Side-chain swaps in a minibinder against a YqeY-like protein

A lone phenylalanine stands out on our target, a YqeY-like protein from Bacillota. It is the only aromatic residue in a largely helical site, where two methionines and a leucine lie among many polar and charged side chains.

The target sequence: MSLKEQLKADMKEAMKAREAGKTALSVIRMVNGAIKNTEINEKRELSDTDILGILAKEMKMRQDSLAEFEKGQREDLVAQTKEEMEILKKYLPAQLSENEIRTIVVNVISSLTAPVKMGDVMGKVMSETKGKADGKLVNTIVREEIAKVNG

The starting binder, 69 residues long: SDEAERARIREESKPMVAILEPLMDALKARRDQLKAEGADDDLVDAVADAYQTAYYLYLQYFHRVKELE

Here is the predicted structure of the unmutated complex.
């Protein structure tokens, strides 16, 4: 099932949920609006890859704004923004957070015999995080955690 | 230039933030009041929908202003 079909089906489910579905309905309507606007402006139909790009843009906008709302102590906007981010996560590939990646890395390091080598850690961590983590971020965290063990 | 265009967009967006923030806050407060009073579900839903729309517009303009700082 395409992302466009999934978004359409989920919009119908959110409408049925009345109050419980209001935030999901709002997010899905806005994503569908962005899709339609892009299709009109570029005079083409969007693929799943194009729609993932839109979803990622919506997520990043919320990530950036969340930081500003926290600085402004707008806890109500923080809560609303986080709820919408959770809804968007449903359509994006499941990505591990930095903390989740760090937990995996620490566990892998603890399972290895000293001296702990970068290549051995990277090999096991990449196997456990395949498709769920940015390789650059994993590399950074592995370097940091190895330094803690060897220092 | 790109800097002049960014400044123009930011200045055009600031009034929208100033309008949308109190509107969004008022709609949220009204939704919460209606829910607490046990108001008709369709009325609560209409105000909740208005809040969500105002919130999304606010988010877009707020982000635009901050991104172009």
């Amino acid at each position: 099932m395409s992302l466009k079909e999934q978004l359409k089906a989920d919009m119908k489910e959110a409408m049925k949920a009345r109050e419980a579905g209001k935030t999901a309905l709002s997010v899905i309507r806005m994503v569908n609006g962005a899709i339609k606007n892009t299709e009109i402006n570029e005079k083409r139909e969007l693929s799943d890859t194009d729609i993932l790009g839109i979803l990622a843009k919506e997520m990043k906008m919320r990530q950036d704004s969340l930081a500003e709302f926290e600085k402004g102590q707008r806890e109500d906007l923080v809560a609303q923004t986080k709820e919408e981010m959770e809804i968007l996560k449903k359509y994006l590939p499941a990505q591990l957070s930095e903390n989740e990646i760090r937990t995996i890395v620490v566990n892998v390091i603890s399972s290895l015999t000293a001296p702990v080598k970068m290549g051995d850690v990277m090999g096991k961590v990449m196997s456990e995080t395949k498709g769920k983590a940015d390789g650059k971020l994993v590399n950074t965290i592995v370097r940091e955690e190895i330094a803690k063990v060897n220092g | 230039s790109d800097e002049a265009e960014r400044a123009r967009i930011r200045e055009e967006s600031k009034p929208m933030v100033a309008i949308l923030e109190p509107l969004m806050d008022a709609l949220k407060a009204r939704r919460d009041q209606l829910k607490a009073e046990g108001a008709d579900d369709d009325l609560v839903d209409a105000v909740a929908d208005a809040y969500q729309t105002a919130y999304y517009l606010y988010l877009q303009y707020f982000h635009r202003v901050k991104e172009l700082e």

Every structure and binding outcome here is a computer prediction, with nothing measured.

At the start, the binder's second helix supplies most of the contacts. Its Y58, L59 and F62 gather around that phenylalanine, target F69, while its Y55 and Y56 hydrogen-bond to target T81 and E58. This is our current lead, and all swaps are in the binder.

Design 1. A48W+Q52T+Y55Q+H63Y is computed to be unfavorable. The binder shifts, and its new Y63 lies against target M30, M61, R62 and S65 and hydrogen-bonds to E84. Meanwhile, the smaller side chains at binder 52 and 55 give up hydrogen bonds to target T23, Q80 and T81, which may outweigh that gain.

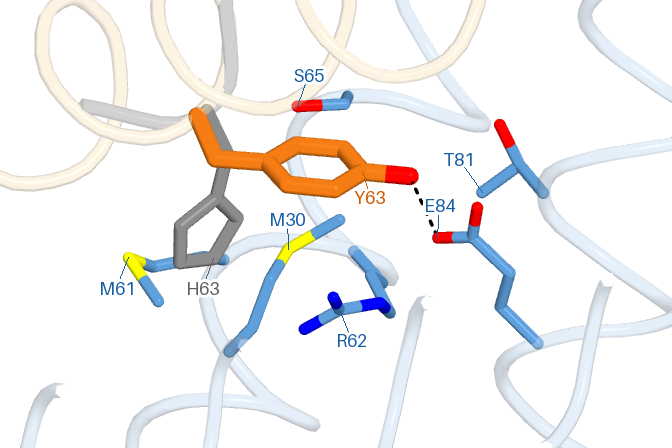
H63Y with the old binder laid onto the new pose, showing the old side chain in gray, the new in orange, and target M30, M61, R62, S65, T81 and E84 in blue. These views use one predicted model apiece and draw its polar contacts as dashes; the text goes by what most predictions agree on, which may be fewer bonds.

Design 2. With D49Q+T53W+F62R+H63N, we get a poorer predicted binder. Binder 49 loses its salt bridge to target K22. Arginine at binder 62 keeps target F69 but not S65 or E68, and binder N63 trades a hydrogen bond to target D64 for others to S65 and the M61 backbone. These polar contacts may not repay the lost packing.

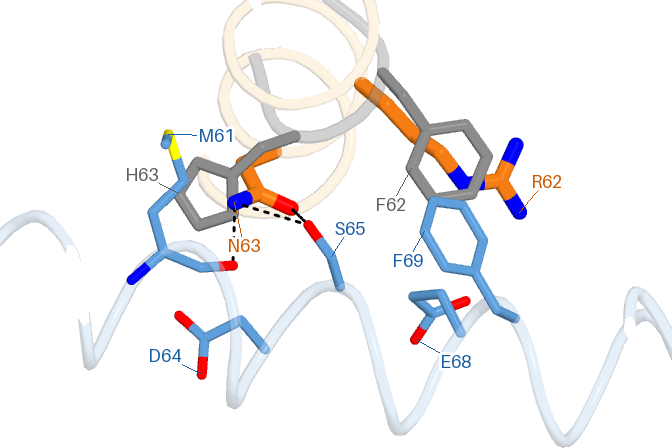
H63N and F62R beside target M61, D64, S65, E68 and F69.

Design 3. E21K+D45S+Y56F+H63N gives a far poorer predicted binder. It cannot be placed reliably, so we have only the old contacts to reason from. The swaps remove two acids paired with target R74 and R18, along with the hydroxyl bonded to target E58, and any of these losses could matter.

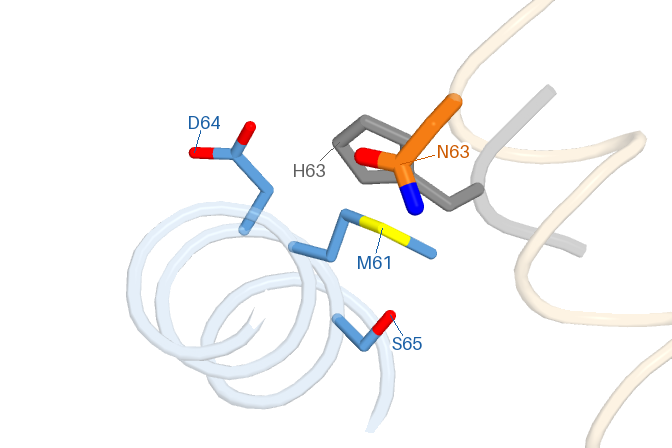
H63N with target M61, D64 and S65.

Design 4. The pair V17A+H63Y is computed to be unfavorable. Binder 17, in the first helix, has no lasting contact with the target either way. Tyrosine at binder 63 still rests on target M61 and D64 but lacks histidine's hydrogen bond to D64, a possible cost that we cannot separate from V17A.

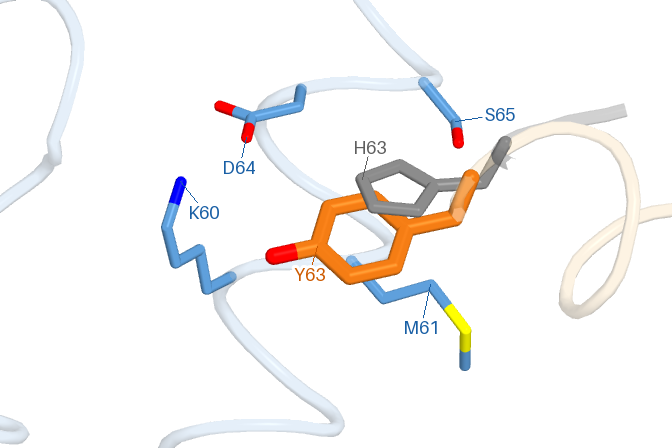
H63Y near target K60, M61, D64 and S65.

Design 5. L59S+F62L makes a poorer predicted binder. Binder L59 fits against target M61, R62 and F69, whereas a small, polar serine hardly reaches the surface. Leucine at binder 62 retains only target F69. Thinner nonpolar packing is a likely explanation.

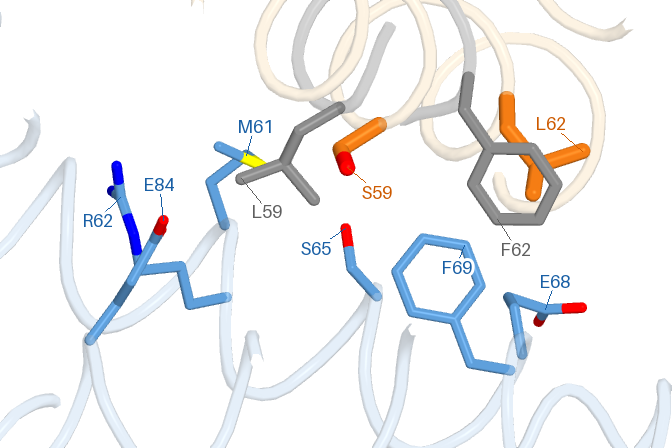
L59S and F62L with target M61, R62, S65, E68, F69 and E84.

Design 6. V47A+F62I is computed to be favorable, and both swaps enter the current lead. Binder 47 has no stable target contact, and isoleucine at 62 keeps target S65 and F69 while letting go of E68. Binder Y51 and Y55 gain hydrogen bonds to target Q80 and E84, although salt bridges to target E19 and K22 disappear. Perhaps the helix seats its tyrosines better, through either swap.

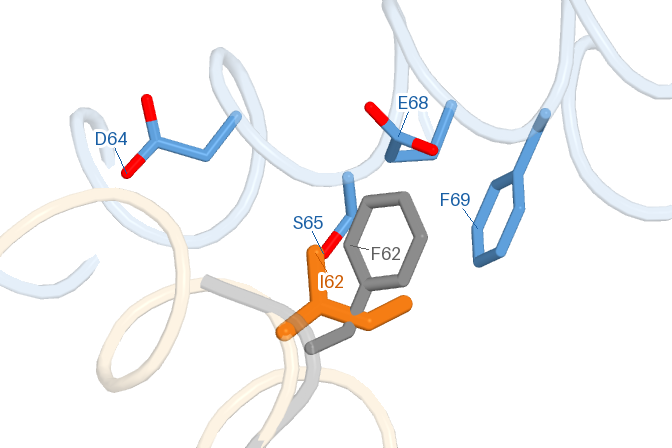
F62I, with the old binder laid onto the new pose, beside target D64, S65, E68 and F69.

Design 7. From Y56K+I62R comes a much poorer predicted binder. Binder Y56 covers target M30, E58 and M61 and hydrogen-bonds to E58. Lysine keeps only M30, forming no salt bridge with E58 despite its charge. Binder R62 loses target S65. Flexible, charged side chains seem ill suited to replacing this packing.

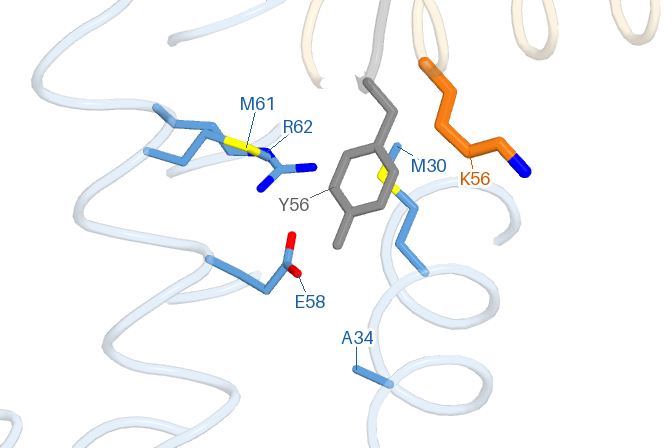
Y56K among target M30, A34, E58, M61 and R62.

Design 8. Y55N+Y56W+I62E+K66N is computed to be strongly unfavorable. No dependable arrangement of the complex emerges. The swaps remove the tyrosines bonded to target T81, E84 and E58, and the lysine paired with target E68. They also put an acid near target D64 and E68, where it could be repelled.

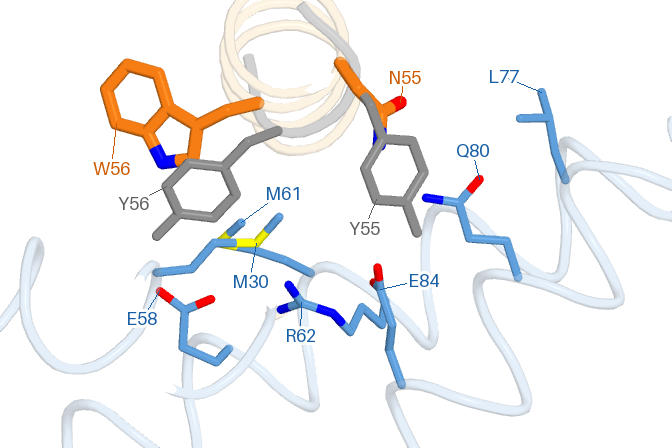
Y56W and Y55N, with the variant laid onto the earlier design's pose, near target M30, E58, M61, R62, L77, Q80 and E84.

Design 9. E21L+H63Y is a better predicted binder and becomes the current lead. Binder 21 gives up its salt bridge to target R74, and the leucine just grazes F69, R74 and L77. Binder Y63 loses the hydrogen bond to target D64 but extends its packing from K60 and M61 to K57, whose long side chains can support a ring. H63Y also appears in two poorer designs, so either its value depends on context or E21L supplies the gain.

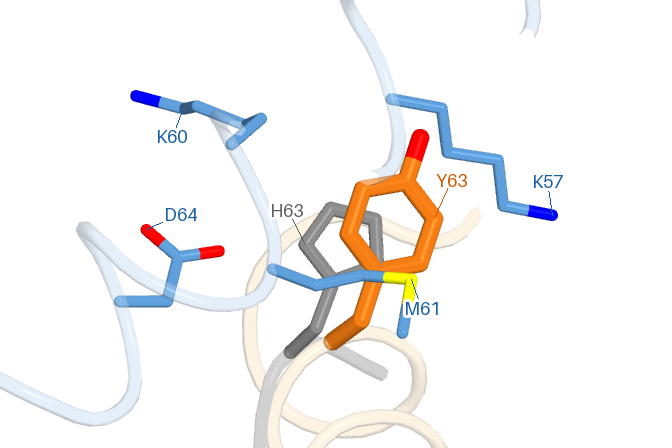
H63Y alongside target K57, K60, M61 and D64.

Design 10. The first-helix swaps R6K+E12G+P15V+R31E are computed to be favorable, and all are carried forward. None of these positions touches the target consistently, and contacts are lost elsewhere, including binder K28's salt bridge to target D76. Removing a proline might steady the helix, but the contacts do not explain the result.

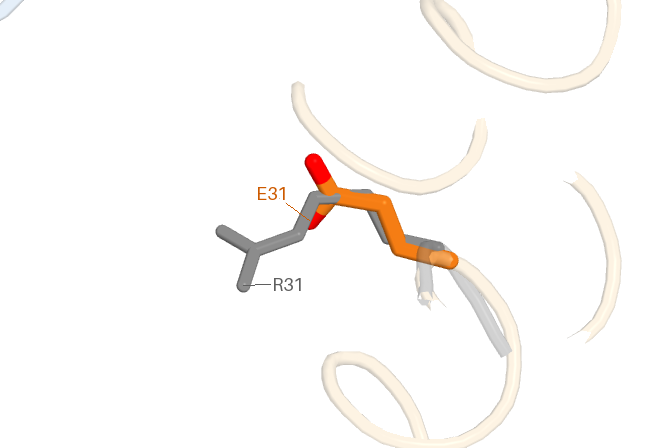
R31E, with no target residue close enough to draw.

Design 11. Q52M+Y55A yields a poorer predicted binder. Glutamine and methionine at binder 52 brush the same target residues. Alanine at 55, however, loses the tyrosine's packing against target Q80 and E84 and its hydrogen bonds to T81 and E84, making it the likelier cause.

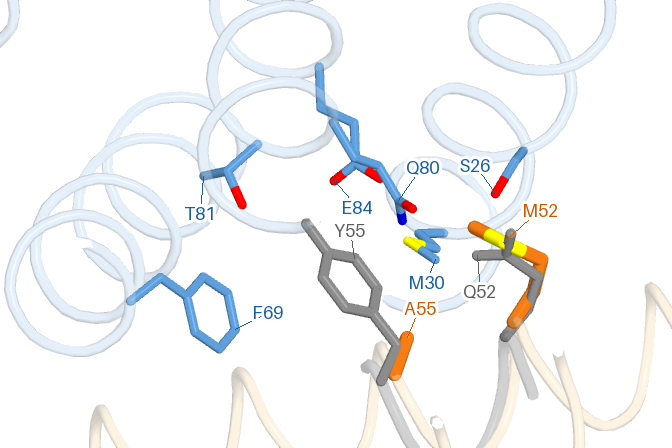
Y55A and Q52M with target S26, M30, F69, Q80, T81 and E84.

Design 12. Together, A18P+K66R are computed to be unfavorable. Arginine at binder 66 keeps the salt bridge to target E68 and adds one to D64, so its contacts do not account for the decline. Binder 18 stays clear of the target, but a proline there may distort the first helix.

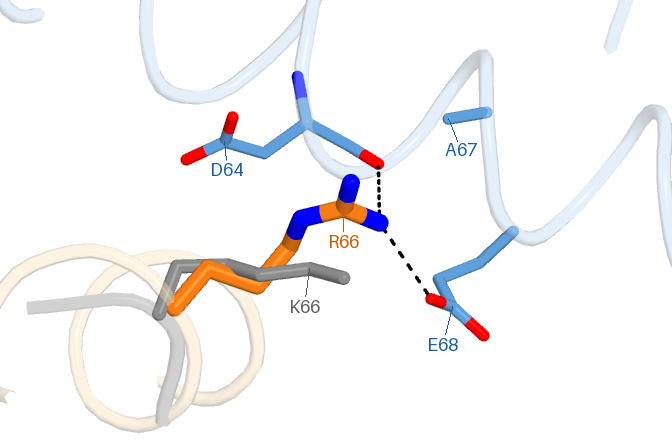
K66R next to target D64, A67 and E68.

Design 13. L21W+D25Q+Y51Q+Y58W is a far poorer predicted binder. Both tryptophans reach target F69, but binder 25 exchanges its salt bridge to target R74 for a hydrogen bond, and binder 51 leaves target Q80 for R74. Binder Y56 also loses target E58 and M61, suggesting that extra bulk around F69 unseats the helix.

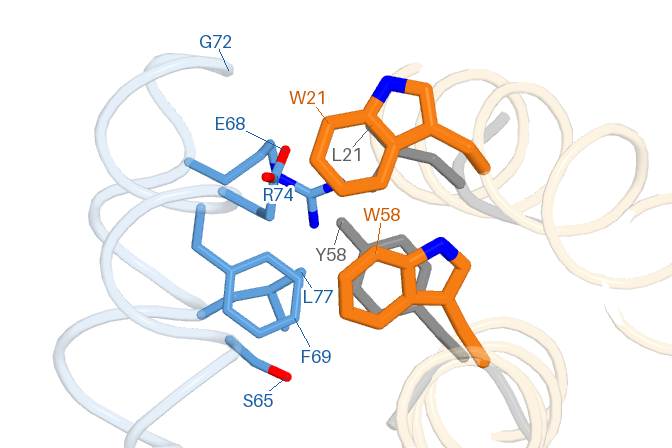
Y58W and L21W with target S65, E68, F69, G72, R74 and L77.

Design 14. E5R+D40P is computed to be about neutral, so the current lead stays. Binder 5 is in the first helix and 40 in a loop, where proline is often tolerated. Neither engages the target steadily, before or after.

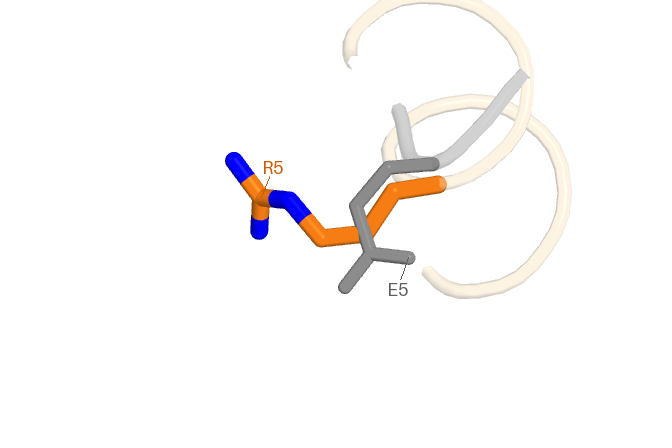
E5R, with no target residue near enough to show.

Design 15. With L21H+Y55N+Y56F+I62V, the computed outcome is strongly unfavorable. The binder finds no trustworthy placement. As in design 8, both central tyrosines go, and losing their hydrogen bonds to target T81, E84 and E58 plausibly contributes, though the other swaps may too.

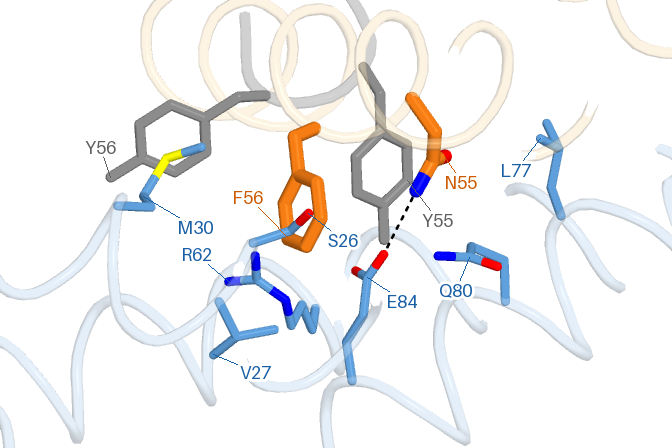
Y56F and Y55N with target S26, V27, M30, R62, L77, Q80 and E84.

Design 16. E5R+D32N+L57Q+E67Q leaves predicted binding essentially unchanged and is not kept. These helical positions make no persistent target contact with either side chain, which may explain the tolerance.

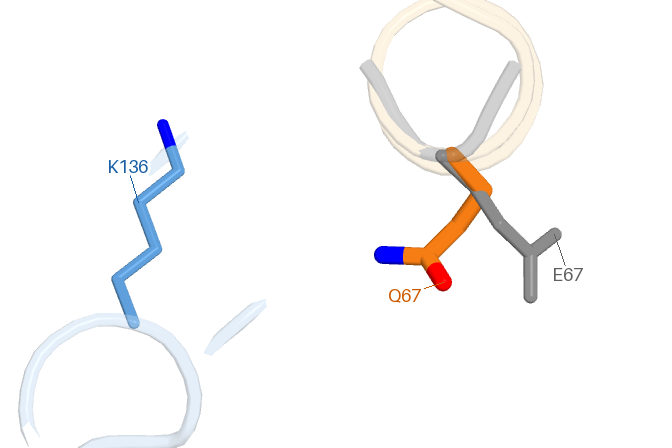
E67Q with target K136.

The best overall is design 10, a far better predicted binder than the start, carrying R6K+E12G+P15V+E21L+R31E+V47A+F62I+H63Y.

Its sequence: SDEAEKARIREGSKVMVAILLPLMDALKAREDQLKAEGADDDLVDAAADAYQTAYYLYLQYIYRVKELE

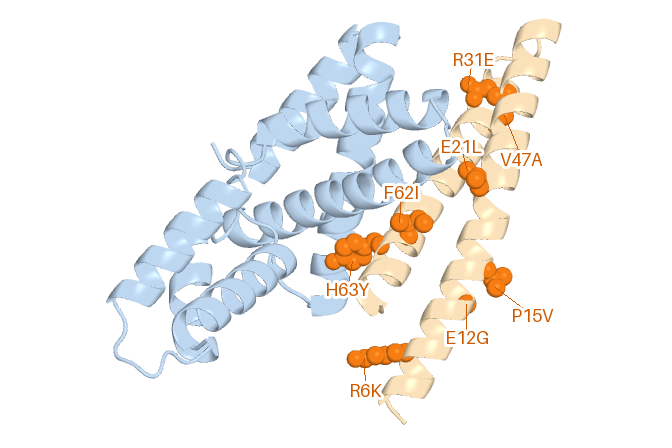
The whole final complex, with the target pale blue, the binder pale orange and the side chains that differ from the start as orange spheres.

So what does this target want? The predictions favor a helix bearing tyrosines that both pack and hydrogen-bond: binder Y51 at target Q80, binder Y55 at target Q80, T81 and E84, and binder Y56 at target M30, E58 and M61. Further along, they favor binder Y58 against target S65 and F69, leucine at 59 against target M61 and R62, and, in the company of the other retained swaps, isoleucine at 62 and tyrosine at 63. Around the edges, binder M24 covers target L77, while binder D25 and K66 pair with target R74 and E68.

The predictions argue against replacing binder Y55 or Y56, shrinking L59 to serine, putting a charge at 62, crowding target F69 with tryptophans, or adding proline to the first helix. Because every design combines swaps, each of these preferences remains an inference.